Side-chain changes in a helical minibinder against a Streptomyces nucleic acid-binding protein

A protein surface that mixes exposed hydrocarbon with charged groups poses a chemical problem: a partner must cover the nonpolar parts without stranding the charges away from water. The helical site considered here, on a nucleic acid-binding protein from Streptomyces, is such a surface, and its partner is a two-helix minibinder of 72 residues. All complexes are computed models, and all binding outcomes are predictions drawn from them, not measurements.

Target sequence: MSTDFPDDLVQLQRDLHATTADLKAFLDQHPGSPEPTDGWTDRPGEGYWRDRQREPSPGWSDDDKAREQELRQQLLDLIDQVHTHPYWESLTGPDLVKARMKLKHVDDEPDEG

Starting binder sequence: SDYYEYREKILNLLYEVIQEVLYYLEEILKEYREVLENGGSESDIFEVYKEMEDVRYDYGYDILLLLELLQQ

This is the structural model for those sequences.
């Protein structure tokens, strides 16, 4: 609960947190890349201390690509709405930065020193 | 249009966020210099360090998130 911020700004921040989590969960469920790629491997013996490789990616379905783009657009819109919210117009300099950081923790419990 | 508008919005946000961070970091560095010049304690220096860590954590998250969006 935040008593320092307008309710609509708090809700935007909560939506931003939720959308960020949705995008991360989506990406965790879709390893590889949206577009097909060939994998690669260090040649045997060329990576003396380590042999690195990357598995090929078959790409994602069109529906999965569209879902990722939707999540990214939603996230960008939320970031923009938070950043350009009229509340910030009353703050400048260090006070503005501190307030922006405080909003990011709107759902956190206050810490003890 | 959507491709360029999307990326341009991200770039504008990154620029604004970075400018805000740089301004605040400059103020923190001025505070650090004053602590050193006025013989401040190790505790005073540690508090300035904590301010830098708060900025790095919170604003670093924003910058990394915007950069993630930009790579598409």
């Amino acid at each position: 609960m935040s008593t320092d911020f307008p309710d609509d700004l708090v809700q935007l921040q909560r939506d931003l947190h939720a959308t960020t989590a949705d995008l991360k969960a989506f990406l965790d469920q879709h390893p590889g890349s949206p577009e097909p790629t060939d994998g690669w491997t260090d040649r045997p013996g060329e990576g003396y201390w380590r042999d690195r490789q990357r598995e090929p990616s078959p790409g994602w379905s069109d529906d999965d690509k569209a879902r990722e783009q939707e999540l990214r657009q939603q996230l960008l819109d939320l970031i923009d709405q938070v950043h350009t919210h009229p509340y910030w117009e009353s703050l400048t300099g260090p006070d503005l930065v501190k307030a922006r950081m405080k909003l990011k923790h709107v759902d956190d419990e206050p810490d003890e020193g | 249009s959507d491709y360029y508008e999307y990326r341009e919005k991200i770039l504008n946000l990154l620029y604004e966020v970075i400018q805000e961070v740089l301004y605040y970091l400059e103020e923190i560095l001025k505070e650090y210099r004053e602590v050193l010049e006025n013989g401040g304690s190790e505790s005073d220096i540690f508090e300035v360090y904590k301010e830098m860590e708060d900025v790095r954590y919170d604003y670093g998250y924003d910058i990394l998130l915007l950069l993630e969006l930009l790579q598409q």

Mutations are always in the binder. Each variant is made from the running best, initially the starting design, and compared with it.

The first variant changes leucine 65 to glutamine, where the leucine rests against target Leu75 and Ile79. Predicted affinity increases, and the mutation is kept. Gln65 retains both contacts and adds a hydrogen bond to target Thr20, suggesting that this spot suits a hydrocarbon stem with a polar tip.

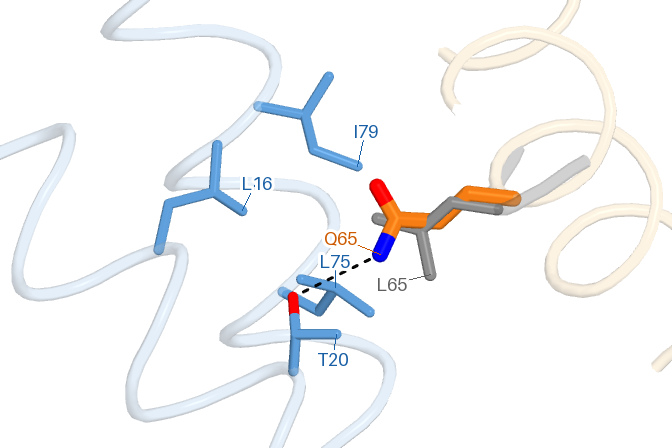
Leucine 65 to glutamine beside target Thr20, Leu75 and Ile79, with the old side chain gray, the new one orange and target residues blue. In every panel, a dashed line is a polar contact in that particular model; only those that persist from model to model count as bonds in the text.

Consider arginine 7 to asparagine with tyrosine 24 to phenylalanine. Arg7 has no stable target contact, while Tyr24 lies against target Pro94, Val97 and Lys98. The pair helps predicted binding and is carried forward. Phe24 keeps those partners, and binder Tyr6 gains contact with target Arg72, although binder Tyr59 and Gln65 release target Arg100 and Leu75, respectively. A ring without a hydroxyl may better suit this largely nonpolar patch, but neither mutation is tested alone.

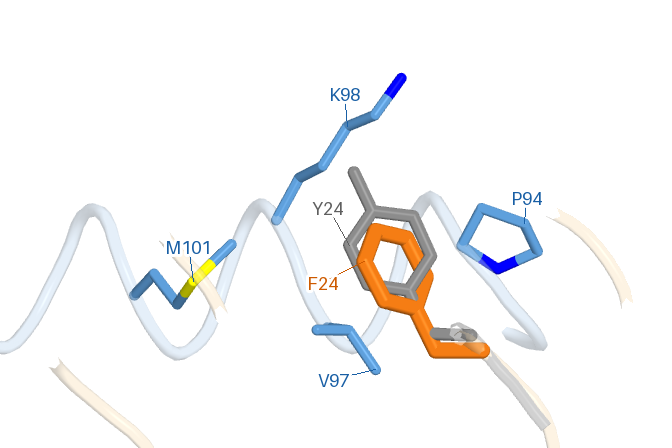
Tyrosine 24 to phenylalanine beside target Pro94, Val97, Lys98 and Met101.

Leucine 64 to alanine shortens a second-helix residue with no lasting target contact. With it introduced, predicted affinity holds about steady, and the running best stands. Ala64 also stays clear of the target, which probably explains the indifference.

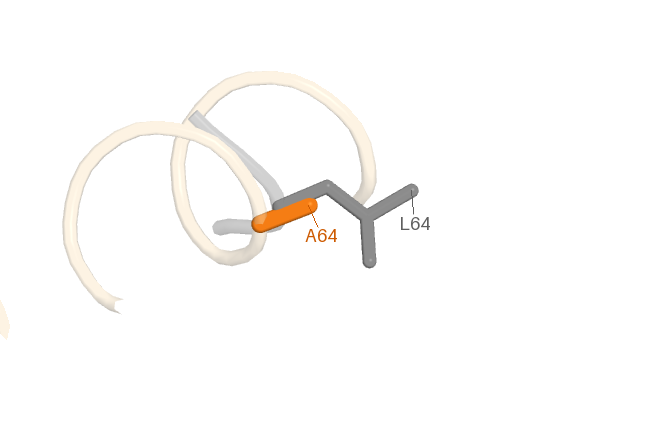
Leucine 64 to alanine, with no target residue close enough to draw.

Valine 17 to isoleucine, glutamate 68 to arginine and glutamine 71 to asparagine come together. Val17 grazes target His83, while Glu68 makes a backbone hydrogen bond with target Arg72, which Gln71 also touches. Carrying these, the binder is predicted to bind worse than the running best. Ile17 settles against target His83, but binder Glu16 loses its hold there. Arg68 only brushes target Arg72, and Asn71 target Gln69. Repulsion between the arginines or displacement of Glu16 could contribute.

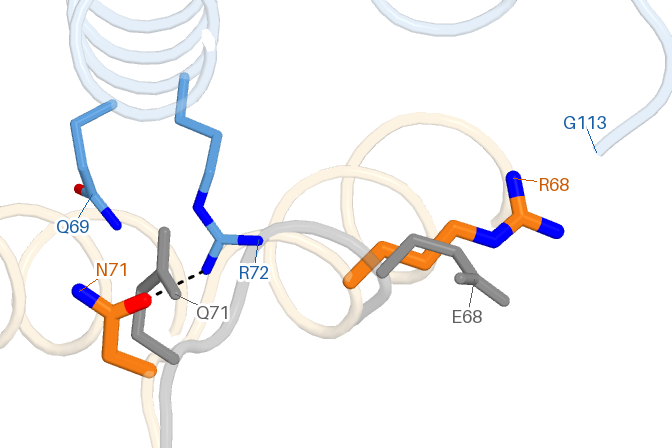
Glutamate 68 to arginine and glutamine 71 to asparagine near target Gln69 and Arg72.

Tyrosine 6 to phenylalanine removes the hydroxyl from a ring lying on target Arg72, Gln73 and Leu76. Predicted affinity decreases sharply relative to the running best. Phe6 touches the same residues, and the distant binder Val55 loses contact with target Met101. These contacts do not explain so large a drop.

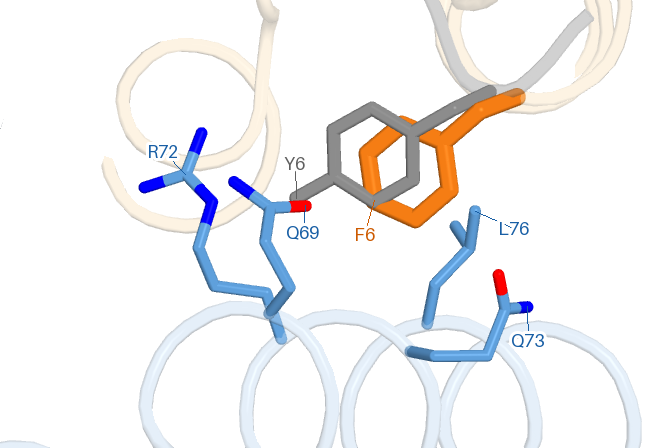
Tyrosine 6 to phenylalanine beside target Gln69, Arg72, Gln73 and Leu76.

Take next phenylalanine 24 to tyrosine, glutamate 68 to lysine, leucine 69 to glutamate and glutamine 71 to histidine. Phe24 covers target Pro94, Val97 and Lys98; the others all meet target Arg72, with Leu69 also against target Leu75 and Leu76. The set badly hurts predicted binding, and no reliable bound arrangement emerges. Since Tyr24 is accommodated in the starting design, suspicion falls more on the other mutations, especially the carboxylate placed among leucines.

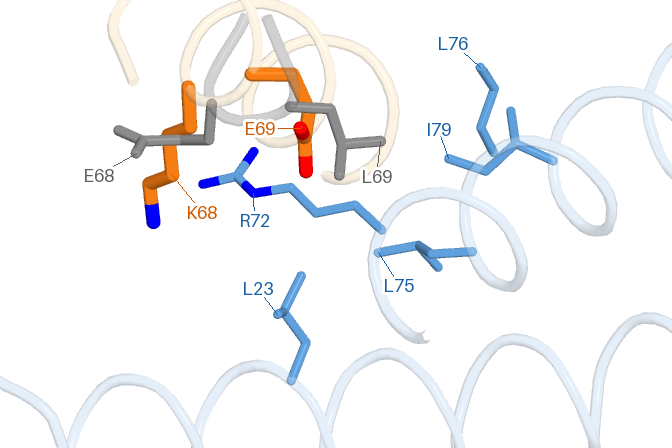
Leucine 69 to glutamate and glutamate 68 to lysine, overlaid on the earlier pose, near target Arg72, Leu75 and Leu76.

Tyrosine 4 to glutamate alters a first-helix position without a regular target partner. With this mutation, computed affinity is essentially unchanged, and Tyr4 stays. Glu4 finds no partner either, consistent with a position outside the interface, though binder Tyr59 regains target Arg100.

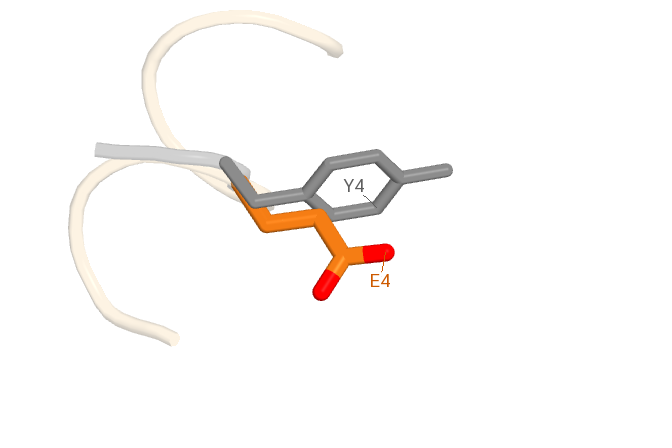
Tyrosine 4 to glutamate, with no target residue within drawing range.

Phenylalanine 24 to leucine is paired with glutamate 68 to lysine, altering the ring on target Pro94, Val97 and Lys98 and the residue hydrogen-bonded to target Arg72. This binder is expected to bind far worse than the running best, and it cannot be placed confidently on the target. Leucine may cover the patch poorly, or lysine may be repelled by target Arg72.

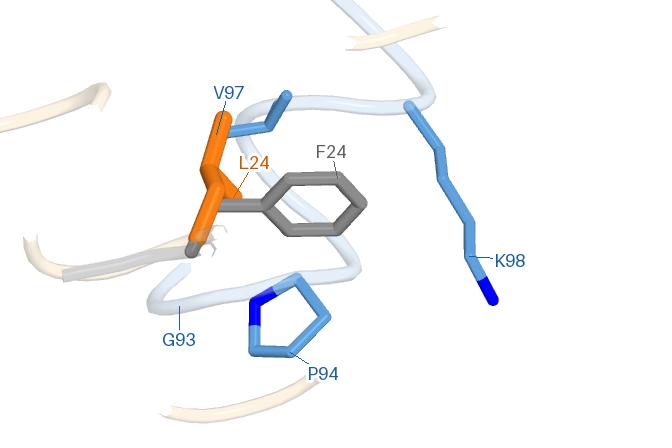
Phenylalanine 24 to leucine, overlaid on the earlier pose, beside target Gly93, Pro94, Val97 and Lys98.

Aspartate 54 to asparagine, leucine 66 to valine and glutamine 71 to arginine replace residues touching target Met101, Ile79 and Arg72, respectively. Against the running best, modelled affinity decreases greatly. The binding geometry is uncertain, so reasons are tentative: valine is shorter than leucine and less suited to a helix, and arginine brings positive charge near target Arg72.

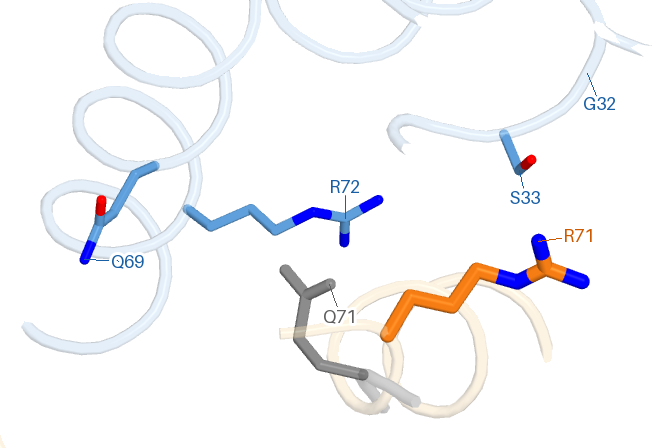
Glutamine 71 to arginine near target Gly32, Ser33, Gln69 and Arg72.

Now consider isoleucine 10 to alanine, valine 17 to lysine and valine 55 to alanine. Ile10 contacts target Leu76, Val17 skims target His83, and Val55 meets target Met101. The combination helps predicted binding and becomes the running best. Both alanines keep their predecessors' partners, binder Tyr23 gains target Pro94, and binder Asp54 leaves target Met101. Small, helix-favoring alanines may let the binder seat better, offsetting the approach of Lys17 to the like-charged target Arg100, but the contributions cannot be separated.

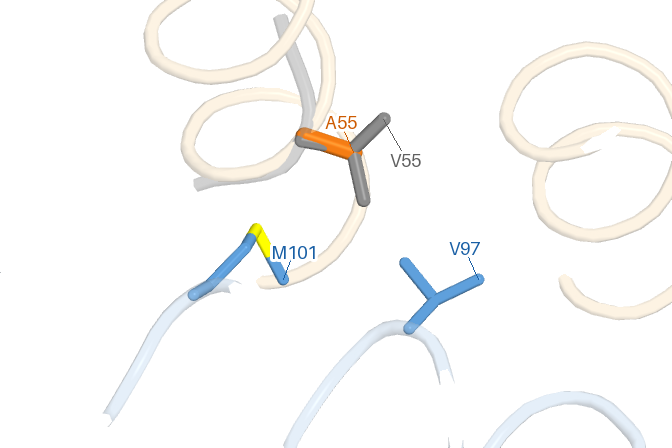
Valine 55 to alanine beside target Val97 and Met101.

Glutamate 68 to aspartate shortens the acidic residue that has a backbone hydrogen bond with target Arg72. With aspartate in place, predicted affinity stays about level, and Glu68 is retained. The bond persists, probably because it depends little on side-chain length.

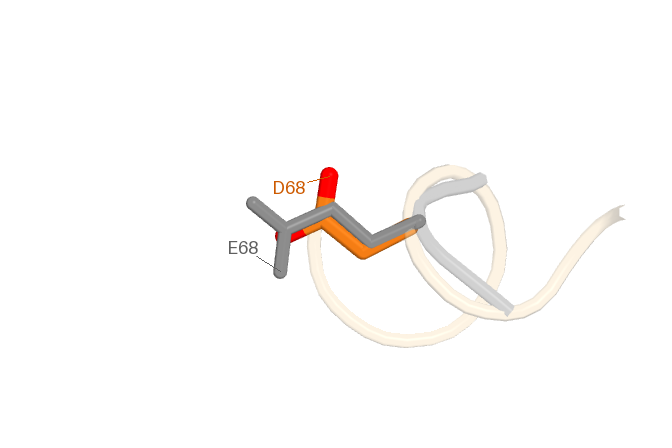
Glutamate 68 to aspartate, with no target residue near enough to show.

Phenylalanine 24 to valine and glutamate 68 to tryptophan again alter the ring on target Pro94, Val97 and Lys98 and the neighbor of target Arg72. Carrying both, the binder is predicted to bind much worse than the running best. Trp68 keeps the backbone bond and reaches target Leu23 and Leu27, but Val24 holds only target Val97. Binder Tyr23 and Glu27 lose target Pro94, and binder Ala55 loses target Met101. Poorer packing around position 24 plausibly outweighs anything the tryptophan adds.

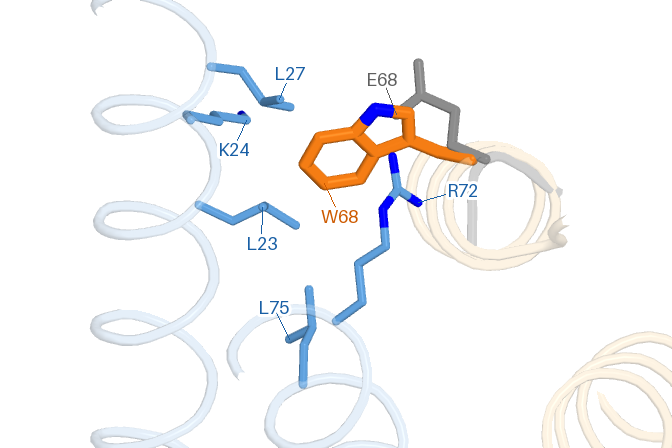
Glutamate 68 to tryptophan near target Leu23, Leu27 and Arg72.

Another variant combines lysine 9 to valine, tyrosine 23 to phenylalanine, phenylalanine 24 to glutamine and leucine 70 to phenylalanine. Lys9 lies on target Leu76 and forms salt bridges with target Asp77 and Asp80, both rings adjoin target Pro94, and Leu70 has a backbone hydrogen bond with target Arg72. Predicted affinity decreases steeply, leaving no dependable model of the complex. Valine cannot form those salt bridges and glutamine lacks an aromatic face; either loss could matter.

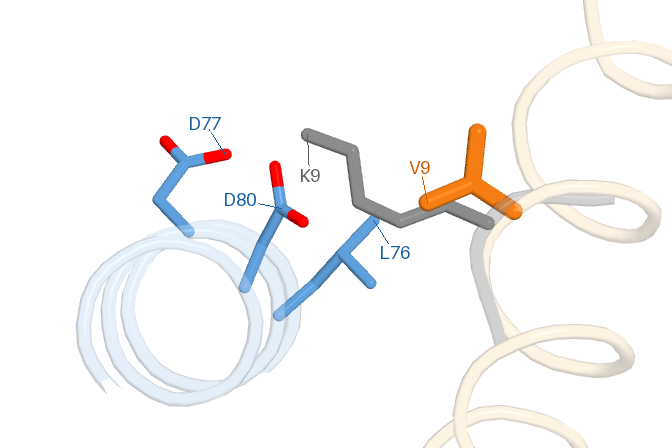
Lysine 9 to valine beside target Leu76, Asp77 and Asp80.

Turn to tyrosine 6 to phenylalanine, now with isoleucine 28 to lysine, serine 41 to alanine and tyrosine 61 to glutamate. Tyr6 rests on target Arg72, Gln73 and Leu76, Ile28 and the loop residue Ser41 lack steady contacts, and Tyr61 grazes target Thr20 and Lys104. The set helps predicted binding, and all four are kept. Phe6 preserves the ring's contacts, Ala41 makes none, Lys28 approaches the like-charged target Lys98, and Glu61 forms a salt bridge with target Lys104. That bridge is a plausible but unisolated contributor. Phe6, strongly unfavorable alone in an earlier background, is either tolerated or outweighed here.

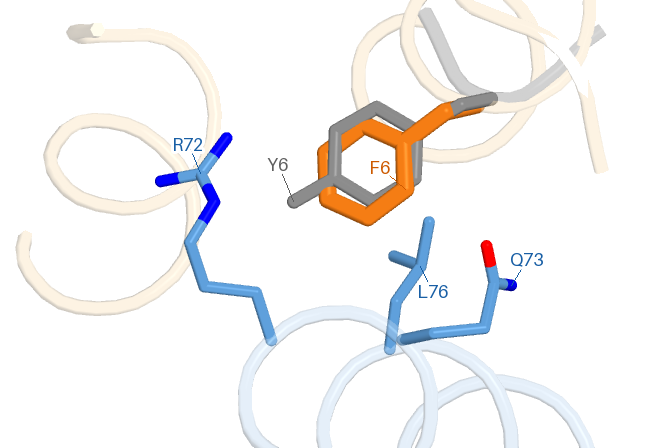
Tyrosine 6 to phenylalanine beside target Arg72, Gln73 and Leu76.

Leucine 14 to isoleucine accompanies glutamate 16 to serine and tyrosine 23 to aspartate. Leu14 has no regular target partner, Glu16 hydrogen-bonds to target His83, and Tyr23 covers target Gly93 and Pro94. With these introduced, computed affinity falls. None of the new residues engages the target, and despite fresh contacts elsewhere, binder Leu13, Glu20 and Phe24 lose packing against target His83, Arg100 and Lys98, respectively. Serine and aspartate are probably too short to replace their predecessors.

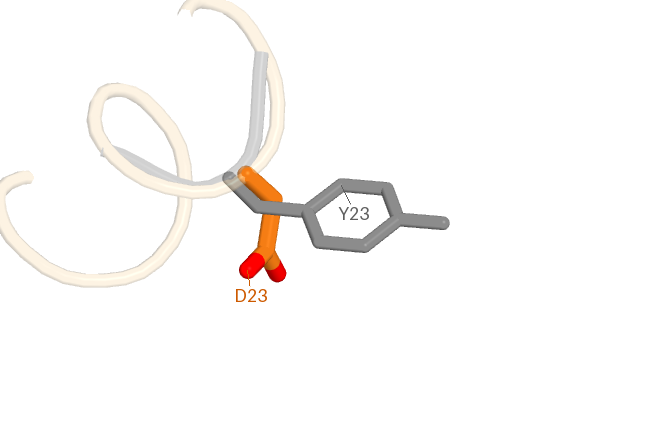
Tyrosine 23 to aspartate, with the old binder overlaid on the new pose and no target residue close enough to draw.

Serine 1 to arginine, lysine 9 to arginine, tyrosine 59 to arginine and aspartate 62 to tyrosine are made together. Ser1 brushes target Gln73, Lys9 pairs with target Asp77 and Asp80, Tyr59 touches target Val97, and Asp62 pairs with target Lys104. The resulting binder is expected to bind far worse than the running best, and its placement is unresolved. Removing an acid and adding arginine opposite a basic target helix may be responsible.

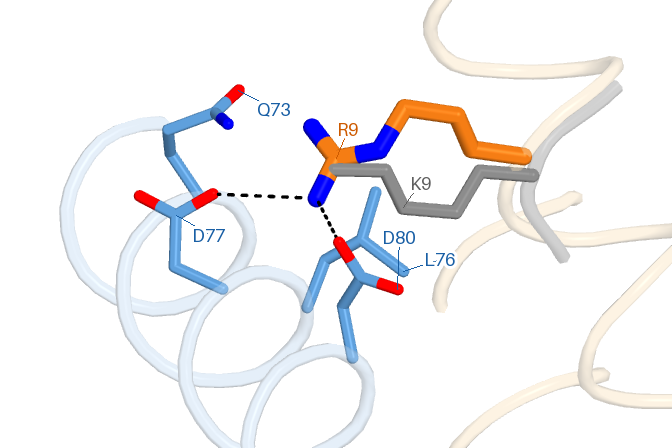
Lysine 9 to arginine near target Gln73, Leu76, Asp77 and Asp80.

Alanine 10 to asparagine, leucine 69 to lysine and glutamine 72 to lysine form the next variant. Ala10 touches target Leu76, Leu69 sits among target Arg72, Leu75 and Leu76, and binder Gln72 just reaches target Arg72. Predicted affinity decreases greatly. Asn10 and Lys72 make no steady contact, Lys69 retains only target Leu76, and binder Phe6 and Lys9 both lose that leucine. Polar groups seem to disrupt this hydrophobic cluster.

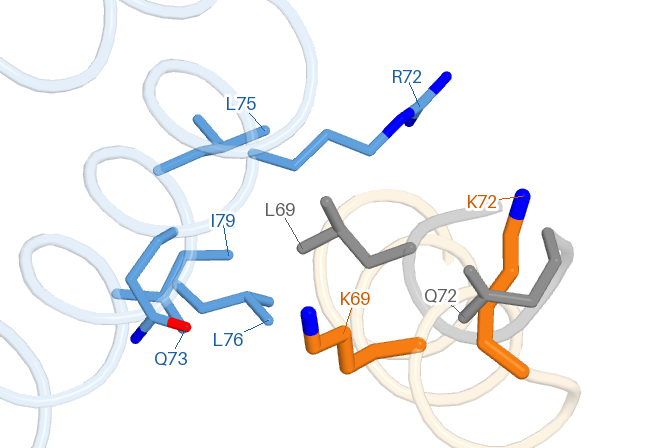
Leucine 69 to lysine and glutamine 72 to lysine near target Arg72, Leu75, Leu76 and Ile79.

Consider phenylalanine 6 to isoleucine with glutamate 20 to glutamine. Phe6 spans target Arg72, Gln73 and Leu76, and Glu20 forms a salt bridge with target Arg100. The pair severely hurts predicted binding. Ile6 has no lasting contact, while Gln20 still lies against target Arg100 but offers a hydrogen bond in place of the ion pair. Lost ring packing and weaker electrostatic attraction may both contribute.

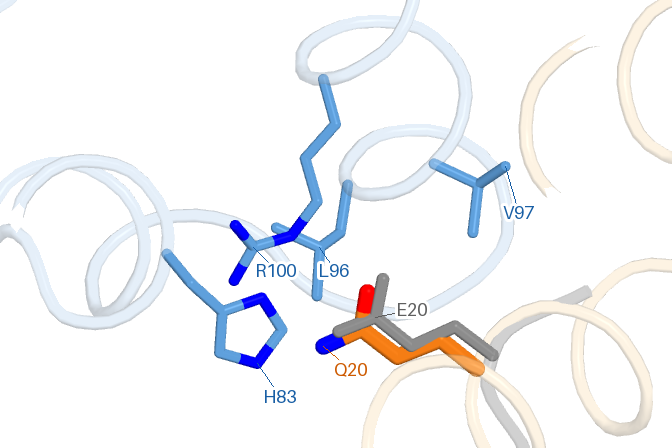
Glutamate 20 to glutamine beside target His83, Leu96, Val97 and Arg100.

Glutamate 68 to glutamine neutralizes a residue that now only grazes target Arg72. With this change, modelled affinity holds roughly steady, and the running best is unchanged. Gln68 has no stable contact, suggesting that the negative charge here is dispensable.

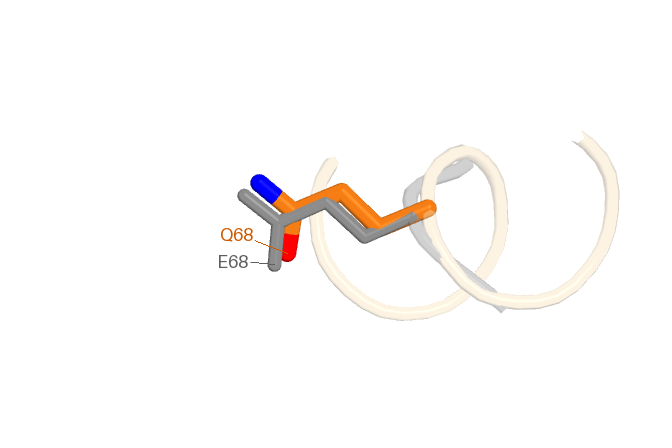
Glutamate 68 to glutamine, with no target residue near enough to draw.

The best design overall carries Phe6, Asn7, Ala10, Lys17, Phe24, Lys28, Ala41, Ala55, Glu61 and Gln65. It is predicted to bind far better than the starting design, and its interface is modelled with confidence.

Final binder sequence: SDYYEFNEKALNLLYEKIQEVLYFLEEKLKEYREVLENGGAESDIFEVYKEMEDARYDYGEDILQLLELLQQ

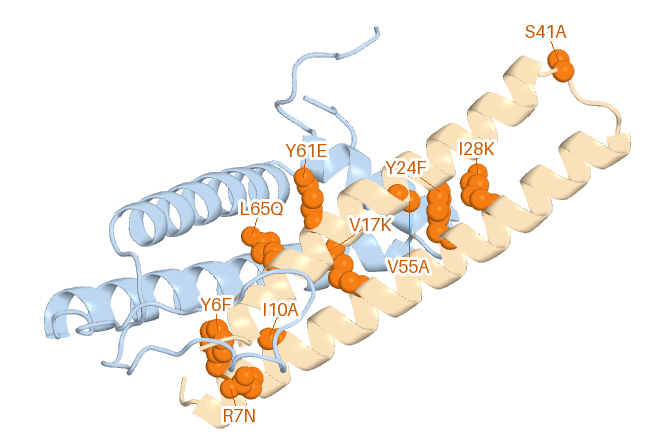
The whole final complex, with the target pale blue, the binder pale orange and side chains that differ from the start as orange spheres.

The predictions favor a binder that covers two nonpolar patches. Around target Leu75, Leu76 and Ile79, they favor an aromatic ring at binder position 6, leucines at 66 and 69, and glutamine at 65, whose reach to target Thr20 accompanies the only improvement traced to a single mutation. Around target Pro94 and Val97, they favor aromatic rings at binder positions 23 and 24. Alanine suffices at 10 and 55, while the choice of ring at 6 may depend on the surrounding sequence.

The favored design also matches the polar groups beside these patches: binder Lys9 with target Asp77 and Asp80, binder Glu16 with target His83, binder Glu20 with target Arg100, binder Glu51 with target Lys98, binder Asp58 with target His105, and binder Glu61 and Asp62 with target Lys104. Binder positions 4 and 64 tolerate the changes tried, and 68 accepts aspartate or glutamine. On the less certain evidence of combined mutations, the predictions argue against nonaromatic residues at 6, 23 or 24, charge at 69, basic residues at 68 or 71 near target Arg72, and removal of the polar partners at 9, 16, 20 and 62.